# Fitting a minibinder to a hydrophobic patch among charges

How does a small protein cover a patch of aromatic and methionine side chains while accommodating the acids and bases around it? That is the problem at this largely helical site on ketosteroid isomerase from Caulobacter. Every structure and outcome we discuss is computed, and none has been checked by experiment.

Here is the target: MSAAEPVRLATLAAAQRYVDAWVAGDFPAMMAAYSDDFVLHWFGQNPFARTYEGREAAIGALMEFTRRTGRRLLAVVDVMAGAERATVIVREQITVGEETREIERTLVYRVANDQLAECWVYDQDQRFIDRALSA

And here is our 68-residue starting binder: MKLSAKELKEKLIDFLEENVDDEDEKEKIIEVINKSDKIMLEEMYRILLRGMKEGEDPEEVLKVFSSF

Structure prediction before any mutation:
Amino acid sequence: MSAAEPVRLATLAAAQRYVDAWVAGDFPAMMAAYSDDFVLHWFGQNPFARTYEGREAAIGALMEFTRRTGRRLLAVVDVMAGAERATVIVREQITVGEETREIERTLVYRVANDQLAECWVYDQDQRFIDRALSA
Amino acid sequence: MKLSAKELKEKLIDFLEENVDDEDEKEKIIEVINKSDKIMLEEMYRILLRGMKEGEDPEEVLKVFSSF
């Protein structure tokens, strides 16, 4: 095993704990996985497209997104890790008006001190998400 | 005025009891409230107040706390 493998496995474990909490519906455990200085980056052309600094702001944005879209986890497609970052691919259900779609999302996390320290949200269908959040 | 974690839990649970009849749904949301730290409770309360100000059904706003 290379000297980097224990670090990669620790990064993977932090992401897997978060994913396990998500699949279990353990919302408090999910949100507790974020460090206090957690940073969330959302992209696109919509009111959510910005950087949220701090765990409080990130939790608020995630809850508001769920309130506006009825977002629901359908599946975890994969969890991958390098030395510093983990990638989680999910399918989520999103509703805009009366239209419900499955959207694949790729969530990249920077892991530090066994916690999630930063997240970049990449949507398969950014145009649909922009429309959903702009309604 | 800042509320303590205890005060936030009490307000959230009181509102839940007043607006949700389904006992299984209430139990799930109560568990979330009781397990949440103060930062999370503050955001839950803020989202609740915002949804109510915007005229949303209180029960639908509360469901945000137990679905992802």

The binder's third helix lays M40, M44 and I47 across target M63. Binder R50 pairs with target E64, while binder E54 and E56 pair with target R67. Both chains have an E56, so watch which is which. Each variant is made from the best design so far, the baseline, and compared with it.

## E43->Y

We begin with E43->Y, which ranks far lower. The original glutamate, on helix 3, lies against target E56, I59, G60 and M63. Tyrosine removes an acid from beside an acid, yet the binder can no longer be placed reliably. Perhaps the ring is too bulky for this particular arrangement.

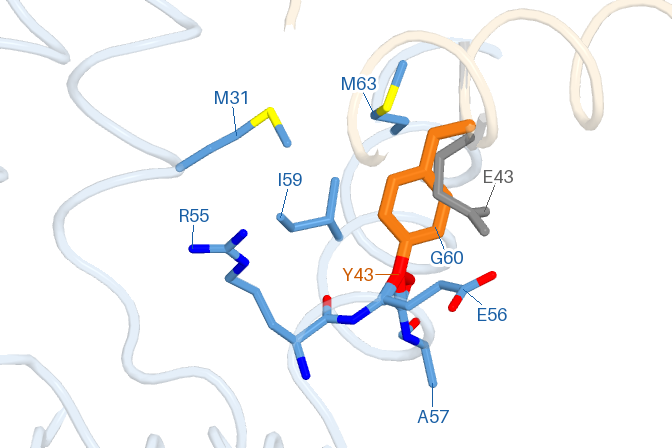
Binder E43->Y, with the old side chain gray, the new one orange, and target residues including E56, I59, G60 and M63 blue. Here and below, any dashes link polar atoms that lie close in one sampled model; a bond that most other predictions lack is treated as absent in the text.

## R50->P/F68->W

R50->P/F68->W is predicted to bind much worse. The terminal tryptophan extends its contacts beyond target F27 to M31, L62, M63 and T66. But the salt bridge to target E64 goes, as does binder E54's bridge to target R67. Proline may distort helix 3, though we cannot separate the edits.

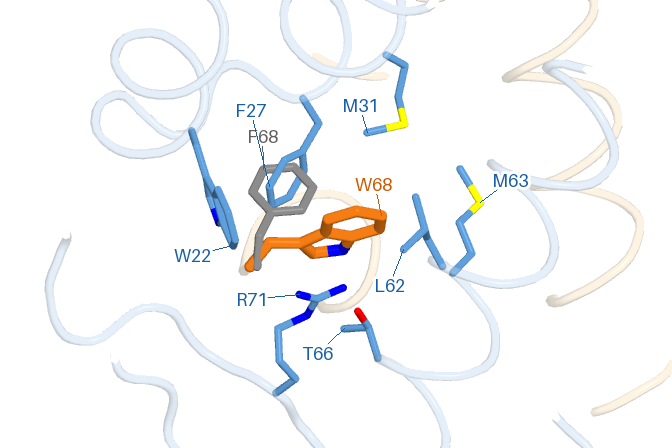
Binder F68->W among target W22, F27, M31, L62 and M63.

## K35->E/I39->M/E43->D

With K35->E/I39->M/E43->D, the modelled interface deteriorates sharply, leaving no trustworthy pose. In the baseline, K35 pairs with target D26, while I39 and E43 touch target E56. Reversing the lysine's charge plausibly turns attraction into repulsion.

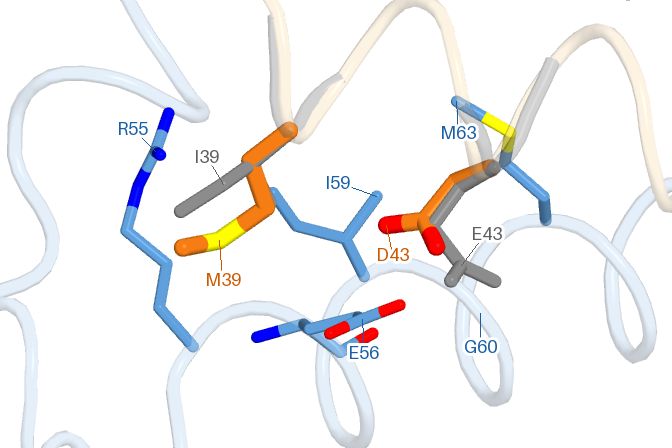
Binder E43->D and I39->M, overlaid on the earlier pose, near target R55, E56 and I59.

## V32->W/E42->A/S67->K

V32->W/E42->A/S67->K ranks far worse. Position 32, on helix 2, trades target P28 for F27, alanine removes an acid near target E56, and position 67 still only grazes target T66. These contacts do not explain so large a drop.

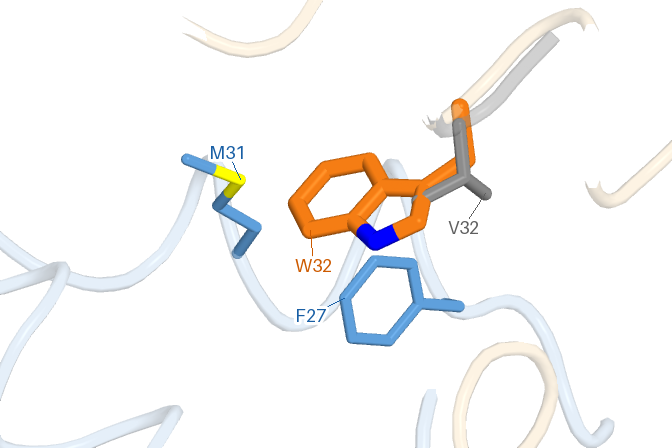
Binder V32->W by target F27 and M31, with the old binder overlaid on the new pose.

## V32->I/F68->D

V32->I/F68->D is expected to hurt badly, and the binder's placement becomes uncertain. The baseline rests V32 on target P28 and F68 on target F27. Isoleucine is a mild change, so the likelier culprit is a charge replacing the aromatic ring.

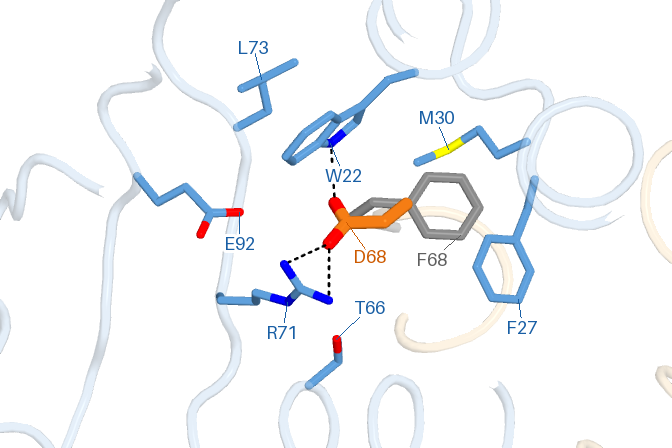
Binder F68->D near target W22, F27, M30 and R71.

## S36->L/I47->L/F68->W

Next, S36->L/I47->L/F68->W ranks much lower, with no dependable pose to inspect. Beforehand, loop residue S36 skims target P28, I47 meets target M63 and E64, and F68 meets target F27. The new side chains are all hydrophobic, so shape may be the trouble.

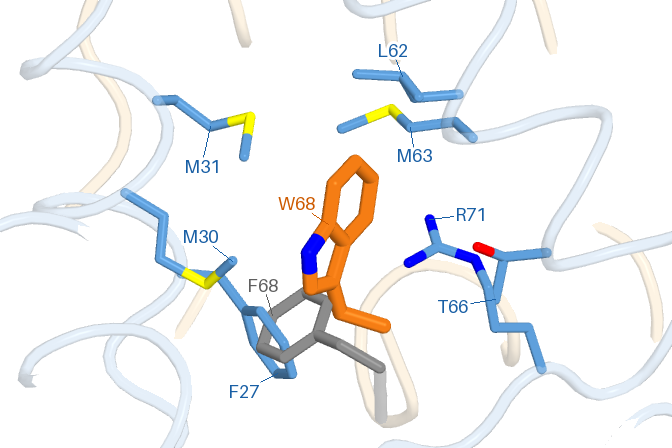
Binder F68->W beside target F27, M30, M31 and L62.

## V32->I/F68->L

V32->I/F68->L ranks about level, so the baseline stays. Isoleucine moves to target F27, and leucine reaches target F27, M30 and L62, while salt bridges to target D26 and R55 disappear. Compare V32->I/F68->D: only position 68 differs, suggesting that it needs a nonpolar side chain.

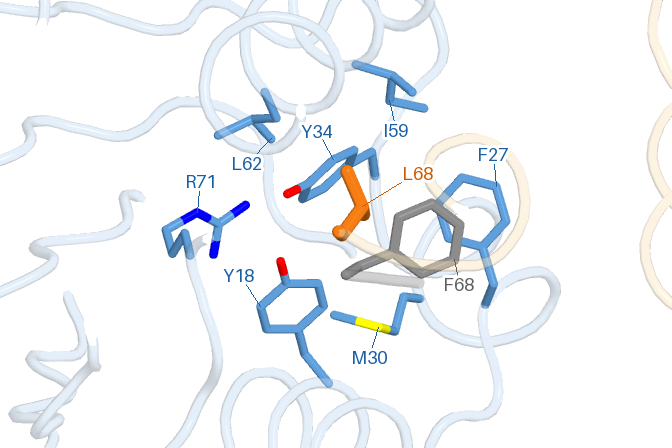
Binder F68->L among target F27, M30 and L62, with the old binder overlaid on the new pose.

## K28->E

On its own, K28->E is predicted to bind worse. Neither residue holds a consistent contact with the target from this helix 2 position, so contacts offer no explanation. Longer-range electrostatics might contribute.

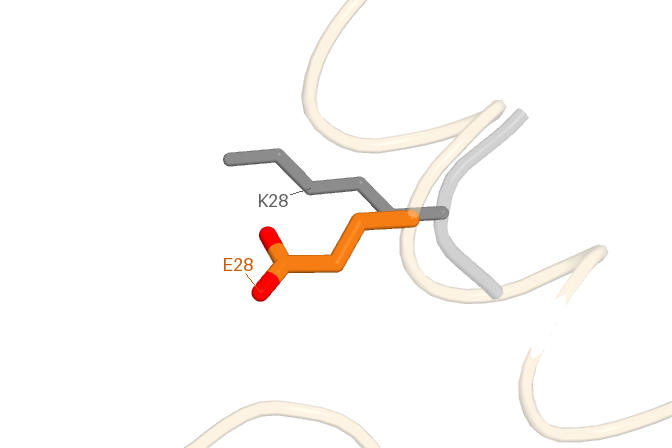
Binder K28->E, with no target residue close enough to draw.

## E43->Q/R50->G/E56->K

E43->Q/R50->G/E56->K ranks lower. Glutamine keeps the old packing and hydrogen-bonds to target E56. However, glycine gives up the bridge to target E64, and binder K56 hardly reaches target R67, the glutamate's former partner. The lost charge pairs probably outweigh the new bond.

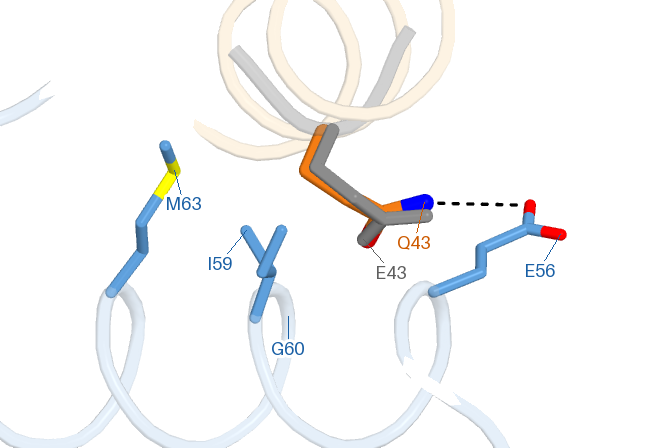
Binder E43->Q against target E56, I59, G60 and M63.

## S36->M/G51->Q/V64->W

The modelled interface deteriorates greatly under S36->M/G51->Q/V64->W, and no convincing pose emerges. Originally S36 and G51 only brush the target, while V64, on helix 4, nestles against target M63, T66 and R67. Enlarging all three may crowd the interface.

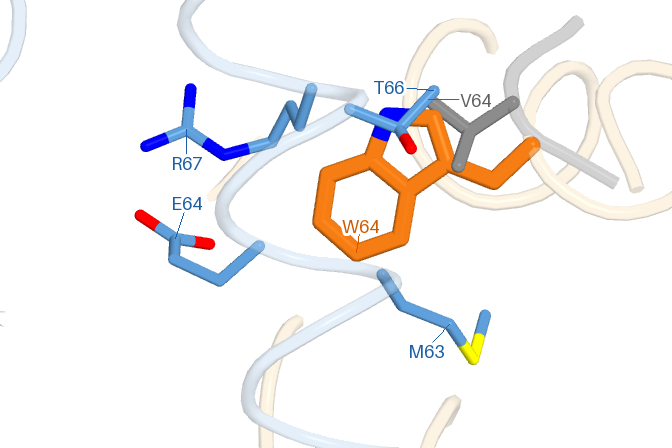
Binder V64->W near target M63, E64, T66 and R67.

## V32->W/S67->T

V32->W/S67->T ranks worse. Tryptophan spreads from target P28 onto F27, I59 and M63, and threonine hydrogen-bonds to target W22. But the binder shifts, losing its bridges to target D26 and R55 and its M40 contact with target F27. Local gains may come at the expense of the wider fit.

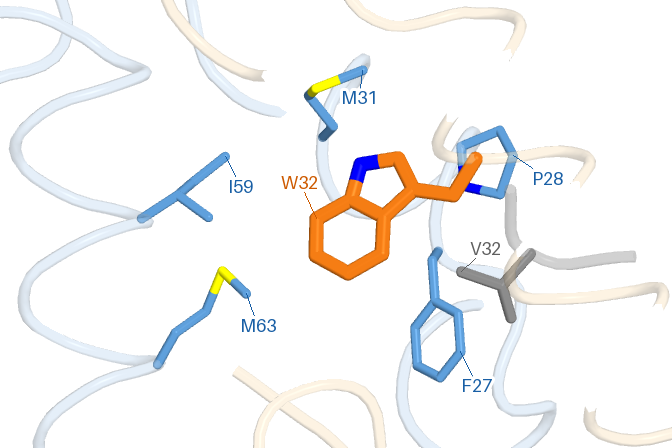
Binder V32->W against target F27, P28, I59 and M63.

## S36->I

S36->I is predicted to bind better and becomes the baseline. Where serine skims target P28, isoleucine lightly touches target F27 and M31. Binder V32 gains target F27, and binder K28 hydrogen-bonds to the backbone of target G25, although the bridges to target D26 and R55 go. The benefit may lie in how the neighbours settle.

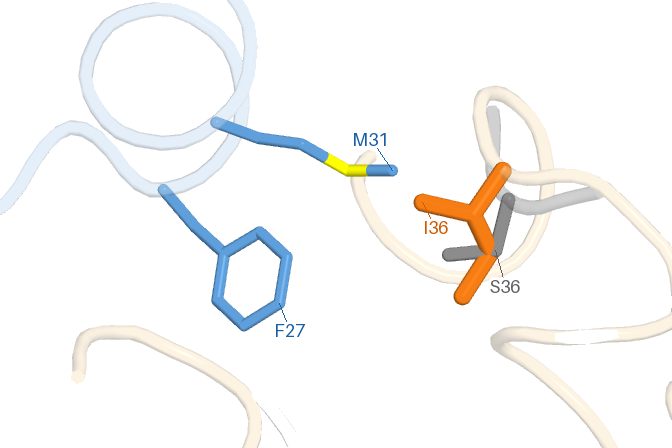
Binder S36->I by target F27 and M31, with the old binder overlaid on the new pose.

## K35->M

K35->M leaves the ranking essentially unchanged and is not kept. Both side chains lean on target P28. With its salt bridge already gone, lysine presumably contributes mostly hydrocarbon, which methionine can replace.

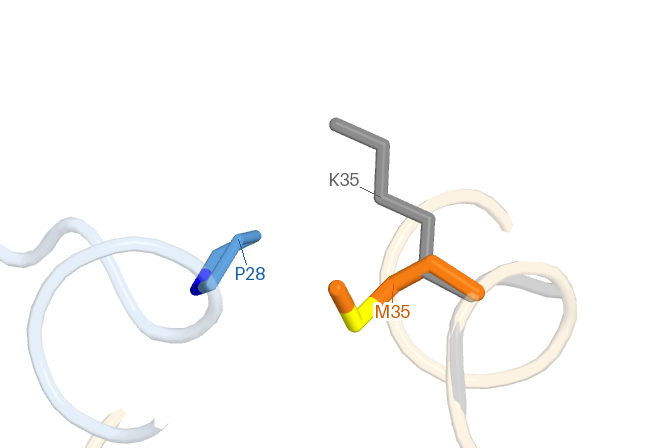
Binder K35->M beside target P28.

## E43->Q/R50->E

E43->Q/R50->E is expected to hurt considerably. Position 43, only lightly engaged in this baseline, gains a hydrogen bond to the backbone of target E56. Position 50 loses its bridge to target E64 and takes on its former partner's charge, which seems the likelier cause.

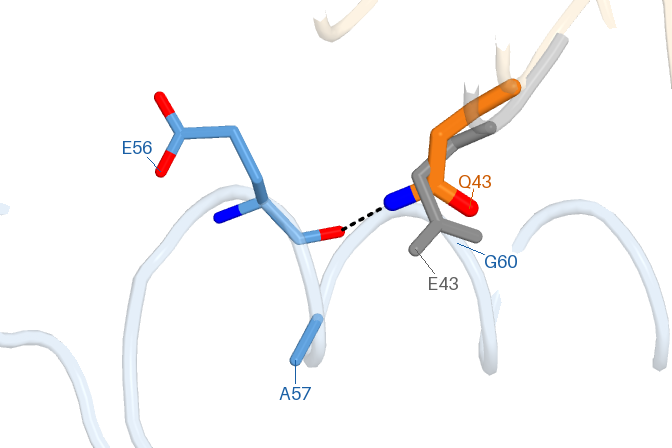
Binder E43->Q near target E56, A57 and G60.

## D37->N/E43->Y

With D37->N/E43->Y, the modelled interface improves, and both edits carry forward. In the loop, asparagine replaces a like-charge encounter with target E56 by a hydrogen bond. Tyrosine lies over target E56, A57 and G60. Recall that E43->Y alone ranks far lower in the starting design. Binder I36, N37 or both may let the ring fit here.

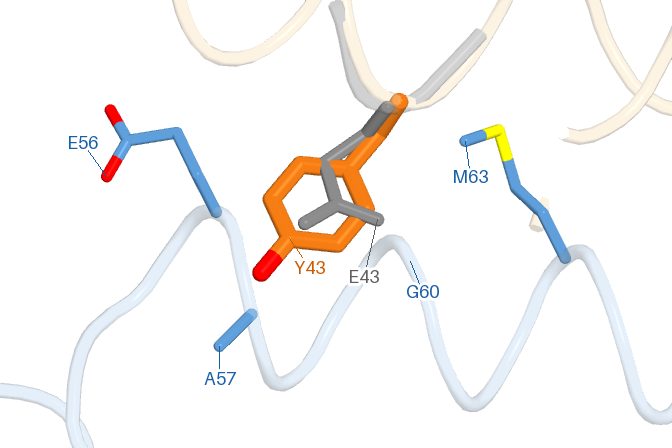
Binder E43->Y with target E56, A57, G60 and M63.

## F65->K

F65->K ranks far lower, and the pose becomes unreliable. This helix 4 phenylalanine makes only glancing contact with target F27 and M63. It may support the binder's own fold, or occupy a spot too greasy for a charge.

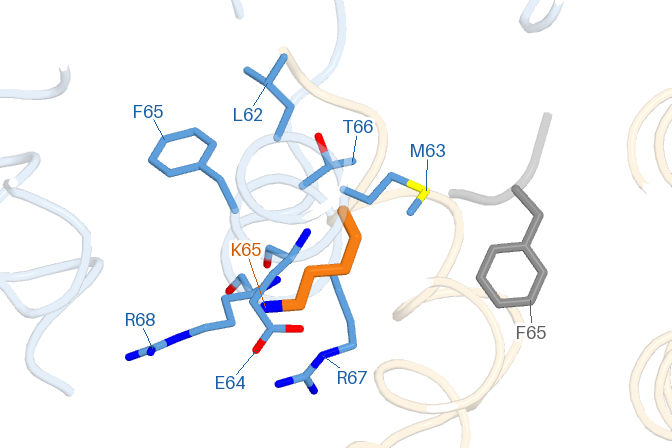
Binder F65->K, overlaid on the earlier pose, near target L62, M63 and T66.

## E31->Q/K53->G/S67->G

E31->Q/K53->G/S67->G is predicted to bind about equally well, and the baseline stands. Positions 31 and 53 have no lasting target contact before or after, which may explain the tolerance. Position 67 exchanges packing against target G25 for a faint touch on F27.

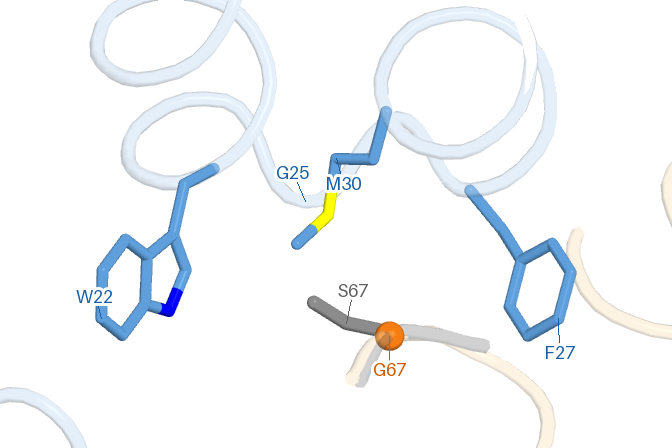
Binder S67->G near target W22, G25, F27 and M30.

## M40->L/E54->D/E56->D

M40->L/E54->D/E56->D ranks higher and is kept. Leucine retains target F27, E56 and I59 but releases M31, against which binder I36 now packs. Both aspartates preserve the bridges to target R67. Shorter side chains may make these contacts with less flexibility to lose, but no single edit can take the credit.

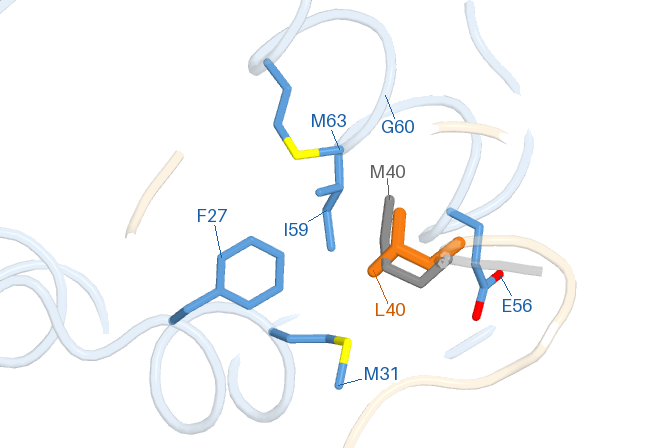
Binder M40->L among target F27, M31, E56 and I59.

## What this target wants

The best design carries S36->I/D37->N/M40->L/E43->Y/E54->D/E56->D and ranks far higher than the start, with a confidently predicted interface.

Here is its sequence: MKLSAKELKEKLIDFLEENVDDEDEKEKIIEVINKINKILLEYMYRILLRGMKDGDDPEEVLKVFSSF

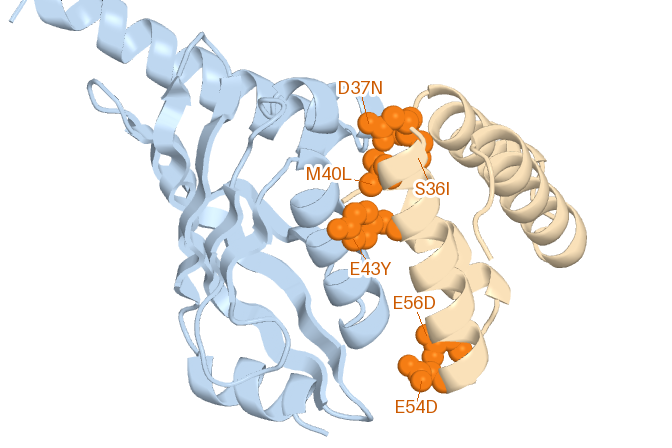
The final complex, with the target pale blue, the binder pale orange and the changed side chains as orange spheres.

The predictions favor a hydrophobic centre. Binder V32, I36, L40, M44 and I47 cover target F27, M31, I59 and M63, with binder V64 and F65 alongside. Binder F68 sits among target Y18, F27, M30, Y34 and L62, and leucine appears tolerable in its place.

Around that centre, they favor complementary polar groups: arginine at 50 for target E64, acids at 54 and 56 for target R67, and the neutral pair N37 and Y43, in the presence of I36, beside target E56.

They disfavor charges at binder positions 65 and 68 and an acid at 28. Every variant that replaces R50 or introduces tryptophan also ranks lower, though always with other edits present. Extra contacts alone do not ensure a better prediction, so judge each side chain together with its neighbours.